Interviewer: The target is an OsmC family peroxiredoxin from Myxococcia: MVEIQVVYEGDLHTRCTHGPSGSALETDAPKDNEGRGERFSPTDLLATSLGSCMLTTMGILARRRGWAFEGARARVEKHMVATPERRIGRLVVALELPAVPGEARPLLERAAHACPVKRSLHPDVAVDVHFRWDV

The starting binder is a nanobody: QVKLQQSGGGLVQPGGSLRLSCAASESISSDYTGGWYRQAPGNQRELVATIFSDGDTYYADSVKGRFTISRDNAKNTVYLQMNNLEPGDTAVYYCNLWRFPSDYGLADYWGQGTQVTVSS

Predicted complex (target, then binder):
């Protein structure tokens, strides 16, 4: 069990503290929702978590196998829908990945899809993942 | 503690066939990826074949068309059928099963190794 404390500090701003580590982050509502727009929004954090999760899961396997993986990057696009209600409709993850042995590619791609954040998303959220190797 | 028990292997003439088996000591979730690796003396361990949880496979170029990986999830077992064996296939063969049973915990199991020797 992991406890995260979230405190509303006014102006549609929150401060979040990760209990085990003491690490903190902050959120703002976007300016188009009358927020400050100076931090990630809550839905931006959801999108961020997907990219981070995929890279972390890939990194764990790469580390175990001795494949160099430093410099791997993810670009995540968050696409909202308004109807029937406002929500994330689609997350596009473009993974830009370093050179690895050819046999490593399919294993690492499978590891990315094993990420628990992806498995935890509502089924109606479309997830499009694109792998670009040797970049 | 999950252990992988390998069986099969041995000495065979060129052109012969062998079937390797790799059984987990207890039931494991079927979302694992299975694989066979081999290591000849003085060489690094190399991937031979992979079978993913959905049944998709991957083969090293050196074994395509000759080796077939398969899985039996009910028996927690992965197989390698090796046909038309060549002296270059001589190595110790290791099975591997891996999965992520928790957020970022990698469960990574290796068999003890099975010698395959192909000689005339």
């Amino acid at each position: 069990m992991v406890e995260i404390q979230v405190v509303y500090e006014g102006d549609l701003h929150t401060r979040c503290t990760h209990g085990p580590s003491g690490s903190a982050l902050e959120t703002d509502a976007p300016k188009d929702n009358e927020g400050r727009g100076e931090r990630f929004s809550p839905t931006d954090l959801l999108a961020t978590s997907l990219g981070s999760c995929m890279l972390t899961t890939m990194g764990i396997l790469a580390r175990r196998r001795g494949w160099a993986f430093e410099g791997a990057r993810a670009r995540v696009e968050k696409h909202m829908v308004a109807t029937p209600e406002r929500r994330i409709g689609r997350l596009v993850v473009a993974l830009e990945l370093p050179a690895v042995p050819g046999e490593a590619r399919p294993l690492l791609e499978r590891a990315a899809h094993a990420c628990p954040v992806k498995r935890s998303l509502h089924p109606d959220v479309a997830v499009d993942v694109h792998f670009r190797w040797d970049v | 503690q999950v252990k992988l028990q390998q069986s099969g292997g041995g000495l065979v003439q060129p052109g012969g066939s062998l079937r390797l088996s790799c059984a987990a000591s207890e039931s494991i979730s079927s979302d694992y990826t299975g694989g066979w690796y081999r290591q000849a003396p003085g060489n690094q361990r190399e991937l031979v074949a992979t079978i993913f949880s959905d049944g998709d496979t991957y083969y090293a170029d050196s074994v395509k068309g000759r080796f077939t990986i398969s899985r039996d999830n009910a028996k927690n077992t992965v197989y390698l059928q090796m046909n038309n064996l060549e002296p270059g296939d001589t190595a110790v063969y290791y099975c591997n099963l891996w999965r992520f049973p928790s957020d970022y915990g990698l469960a990574d199991y290796w068999g003890q190794g099975t010698q395959v020797t192909v000689s005339s």

Where do they meet?

Designer: All structures and outcomes here are predicted rather than measured. Numbering runs sequentially along each chain, with no antibody scheme.

The site is mostly helical. In the binder's CDR3 loop, W98, F100, Y104 and L106 cover a largely nonpolar patch around target I60 and L61. Beside it, binder D108 forms salt bridges with target R64 and R65, and binder N96 hydrogen-bonds to R65. From CDR2, T50, F52 and Y58 cover target P106 and L107, while D54 pairs with target R110.

Interviewer: Start with binder L106→Q. Is predicted binding up, down or flat?

Designer: Down sharply. Leucine rests against target I60, L61 and R64, whereas the glutamine candidate has no reliable placement. A polar amide probably suits that greasy surface poorly.

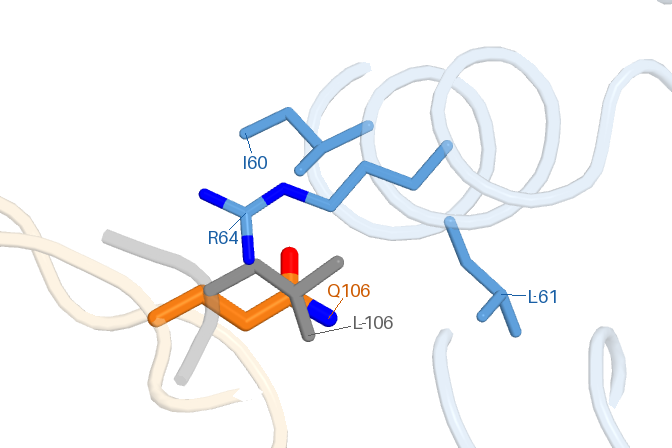
L106→Q beside target I60, L61 and R64, with the old side chain gray, the new one orange and target residues blue. The close-ups each come from a single predicted structure, whose polar contacts are dashed; the text goes by what most predictions agree on, which may be fewer bonds.

Interviewer: Would a candidate with W98→G and Y104→K outcompete the parent sequence, our best so far?

Designer: No, it is predicted to lose badly. W98 touches target L61, L107 and A111, and Y104 touches target C53, T56 and I60. With both rings gone, no convincing complex emerges. Lost nonpolar contact is a plausible cause, but neither replacement can be blamed alone.

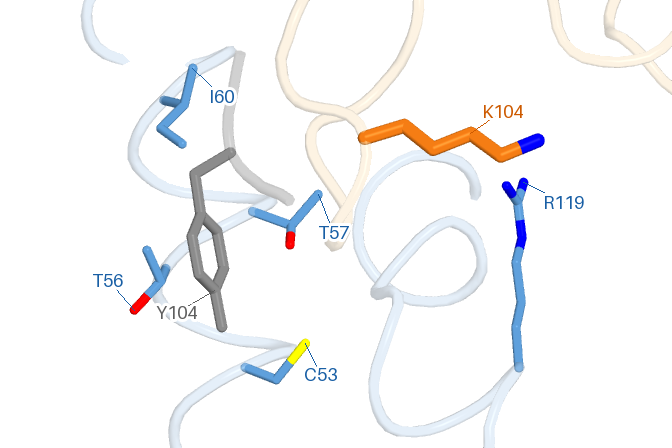
Y104→K laid onto the parent's pose, near target C53, T56, T57, I60 and R119.

Interviewer: Consider L106→S. Does it raise, lower or preserve modelled binding?

Designer: It lowers it greatly, leaving the binding mode uncertain. Serine is probably too small and polar to cover target I60 and L61 as leucine does. Together with glutamine, it suggests a need for hydrophobic bulk.

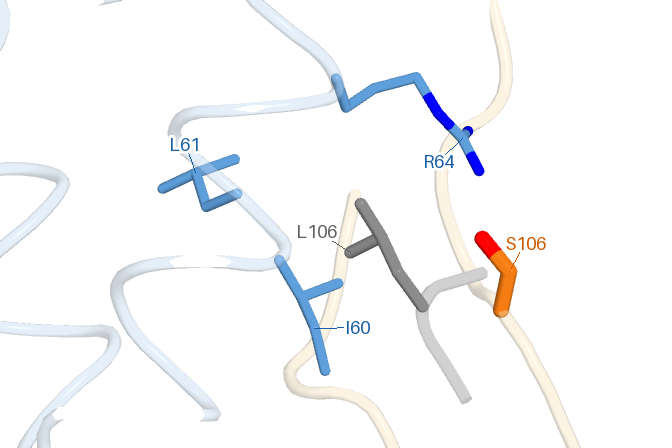
L106→S laid onto the parent's pose, beside target I60, L61 and R64.

Interviewer: Should D108→Y go into affinity maturation?

Designer: No, it is predicted to undermine binding severely. Aspartate offers a negative charge to target R64 and R65. Tyrosine is neutral and much larger, which may explain why this candidate finds no settled position.

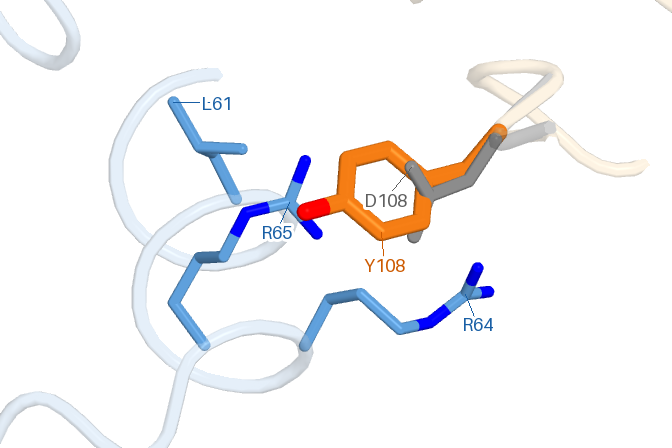
D108→Y laid onto the parent's pose, near target L61, R64 and R65.

Interviewer: Would Y104→T hurt how the binder sticks?

Designer: No real effect is predicted, and the parent sequence stays. Threonine gives up the ring's contacts with target C53, T56 and I60. Meanwhile, binder F100 gains contact with target A114 and a backbone hydrogen bond to target R119, which may compensate.

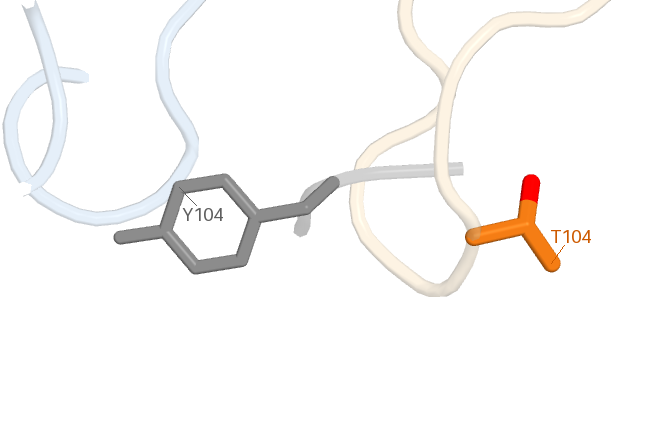
Y104→T, with the earlier binder laid onto the new pose.

Interviewer: Does N96→R strengthen the binder's hold?

Designer: No, computed binding gets far weaker. Asparagine hydrogen-bonds to target R65, while the arginine candidate cannot be placed with confidence. A long, positive side chain could both crowd and repel R65.

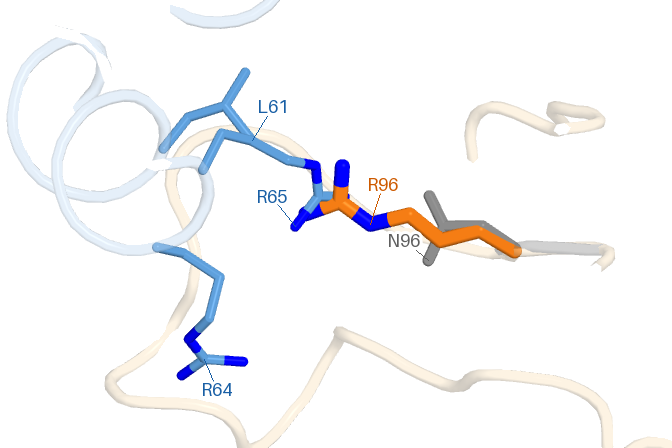
N96→R laid onto the parent's pose, near target L61, R64 and R65.

Interviewer: And after D108→M: up, down or flat?

Designer: Down, in the prediction, with no dependable pose. Methionine is flexible, but it cannot reproduce the salt bridges to target R64 and R65, which again points to charge.

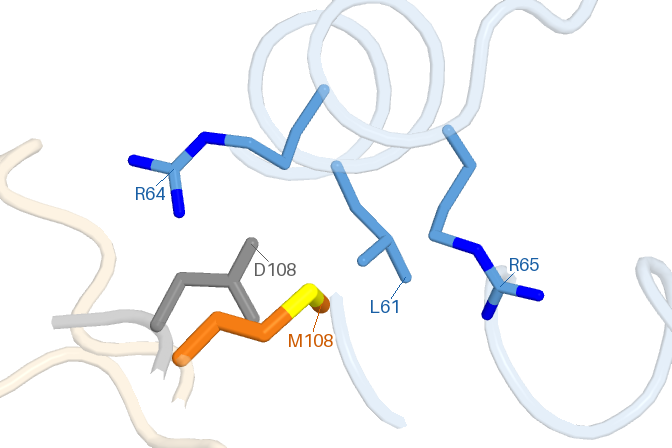
D108→M with target L61, R64 and R65.

Interviewer: Would D108→Q outcompete the parent sequence?

Designer: No, it is expected to lose by a wide margin, and its placement is unclear. Glutamine can form hydrogen bonds, yet polarity alone seems insufficient for the target's two arginines. All three neutral replacements fare worse than aspartate.

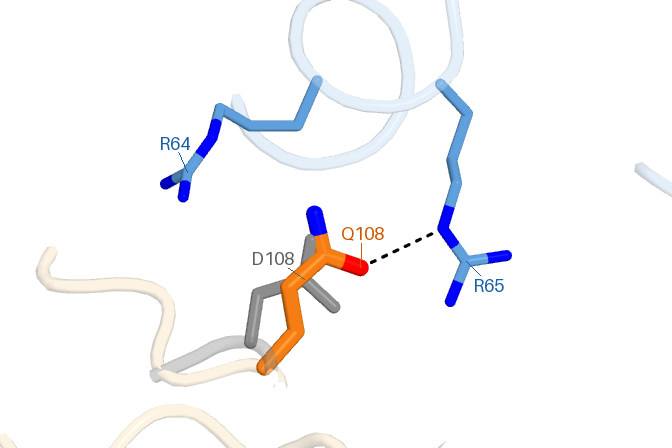
D108→Q with target R64 and R65.

Interviewer: Consider F52→W. What happens to predicted binding?

Designer: It falls. Phenylalanine fits against target P106, L107 and R110, and tryptophan yields no trustworthy arrangement. The larger ring may not fit the same space.

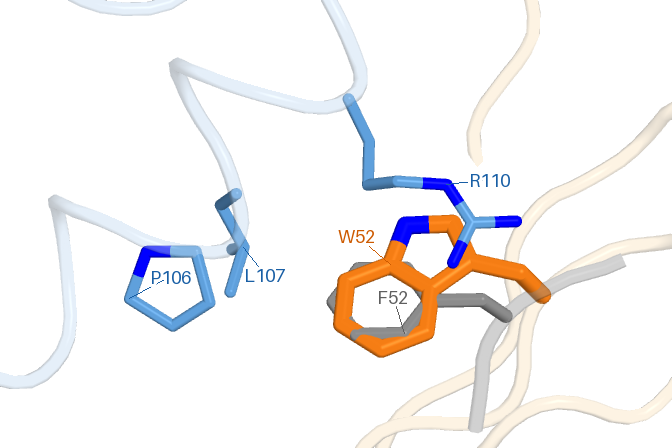
F52→W with target P106, L107 and R110.

Interviewer: Does D56→Y belong in a maturation round?

Designer: No, it is predicted to weaken binding. Aspartate only grazes target R110, and the tyrosine candidate has no clear pose, so contacts explain little. Losing a negative charge near that arginine might matter.

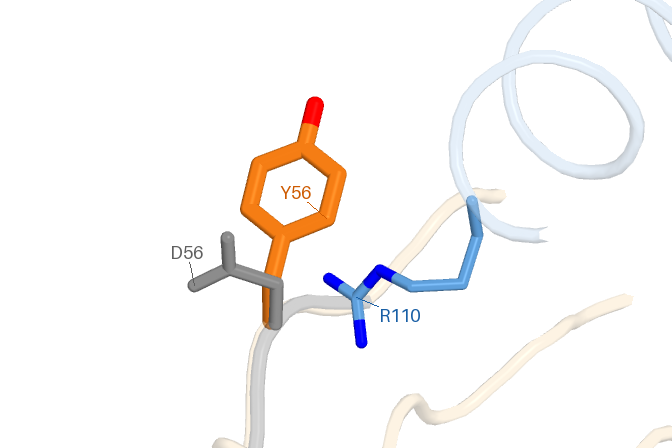
D56→Y with target R110.

Interviewer: Would N96→Q hurt?

Designer: Yes, it is predicted to hurt badly, with no well-defined complex. Glutamine keeps the amide but adds a carbon, so the hydrogen bond to target R65 may depend on asparagine's shorter reach. Excess length would fit the arginine result too.

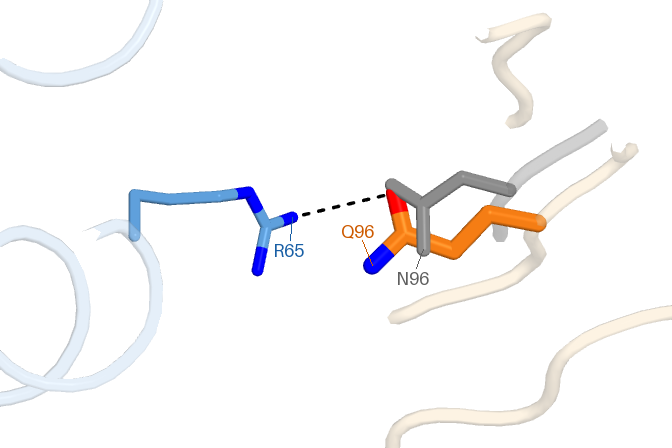
N96→Q with target R65.

Interviewer: Do F100→W and L106→M together strengthen the hold?

Designer: Yes, modelled binding improves, and both enter the parent sequence. W100 keeps the contacts with target T57 and I60. M106 keeps those with target I60, L61 and R64, adding a backbone hydrogen bond to R64. Unlike glutamine and serine, methionine preserves the position's nonpolar character.

Elsewhere, binder L47 gains contact with target L107, while binder F52, W98 and D108 lose their packing against target P106, A111 and R64, respectively. The pair may cover the hydrophobic patch better, but I cannot separate their contributions.

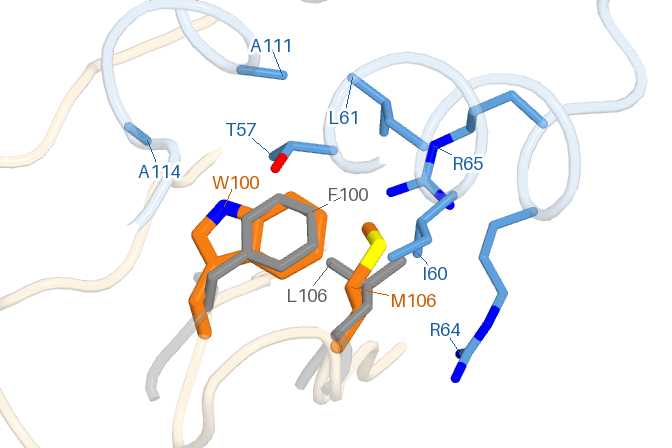
F100→W and L106→M amid target T57, I60, L61, R64, R65, A111 and A114.

Interviewer: On that new parent, is binding up, down or flat after W98→Y?

Designer: Up, by prediction, so tyrosine is carried forward. In this parent, tryptophan touches target L61, whereas tyrosine reaches both L61 and L107. Binder F52 also regains target P106, and binder W100 picks up target L61. A smaller aromatic ring may let its neighbours settle closer.

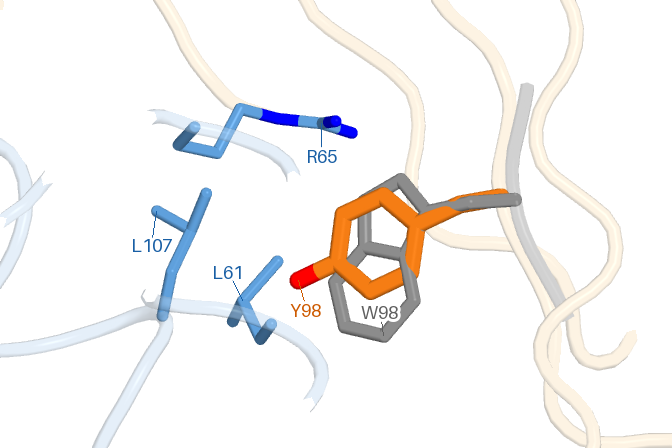
W98→Y with target L61, R65 and L107.

Interviewer: Would F52→P outcompete that parent?

Designer: No, it is predicted to lose heavily. The ring's contacts with target P106, L107 and R110 give way to an unresolved pose. Proline removes the aromatic surface and may distort CDR2. Given the tryptophan result, phenylalanine seems well matched in size and shape.

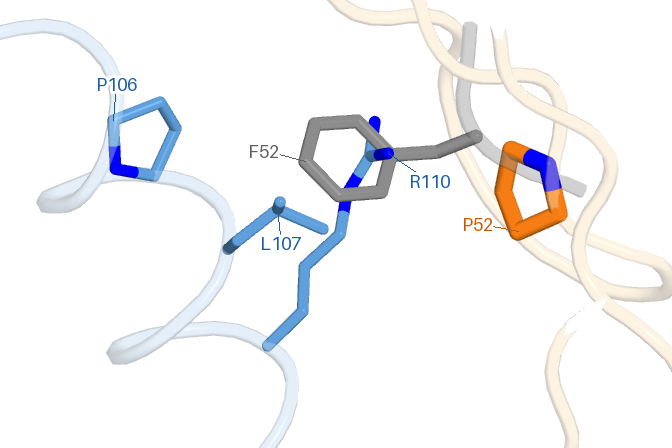
F52→P with target P106, L107 and R110.

Interviewer: Consider Y58→V. Does it raise, lower or preserve computed binding?

Designer: It raises it, and valine joins the parent sequence. Tyrosine contacts target P106; valine keeps that contact and adds target E103. Binder D108 also lies against target R64 again. The compact side chain perhaps allows a closer approach.

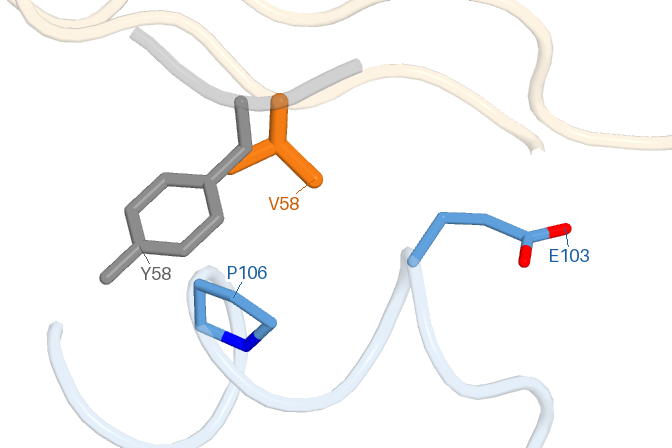
Y58→V with target E103 and P106.

Interviewer: Should P101→V go into affinity maturation?

Designer: Yes, it is predicted to boost binding, and it is kept. Neither residue touches the target consistently, and binder Y98 loses its contact with target L107, so the contacts do not explain the gain. Releasing proline's backbone constraint might help CDR3 adjust.

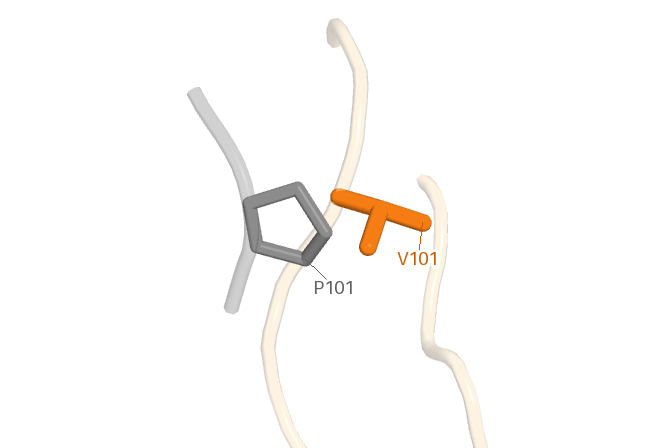
P101→V in the binder.

Interviewer: Which design comes out best overall?

Designer: The one carrying Y58→V, W98→Y, F100→W, P101→V and L106→M. It is predicted to bind far better than the start, with a confidently modelled interface: QVKLQQSGGGLVQPGGSLRLSCAASESISSDYTGGWYRQAPGNQRELVATIFSDGDTVYADSVKGRFTISRDNAKNTVYLQMNNLEPGDTAVYYCNLYRWVSDYGMADYWGQGTQVTVSS

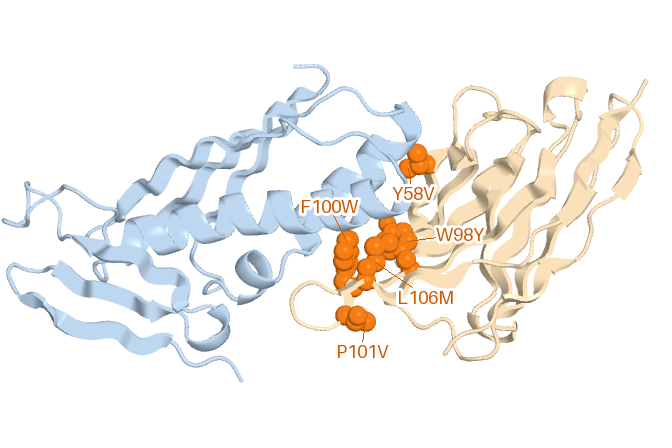
The whole final complex, with the target pale blue, the binder pale orange and side chains that differ from the start as orange spheres.

Interviewer: So what does this target want from a binder?

Designer: The predictions favor nonpolar cover over target I60 and L61, supplied here by binder W100 and M106. Next to that, they favor a negative charge at binder 108 for target R64 and R65, and a short amide at binder 96 for R65. Binder framework residues Y37 and W110 also meet that arginine.

Around target P106, L107 and R110, they favor phenylalanine at binder 52 and a compact valine at 58, with binder D54 and D56 forming salt bridges to R110. Tyrosine at binder 98 and valine at 101 are preferred, possibly for indirect reasons, while 104 tolerates threonine in the starting design.

They argue against polar side chains at binder 106, neutral ones at 108, longer ones at 96, tryptophan or proline at 52, tyrosine at 56, and glycine at 98 combined with lysine at 104.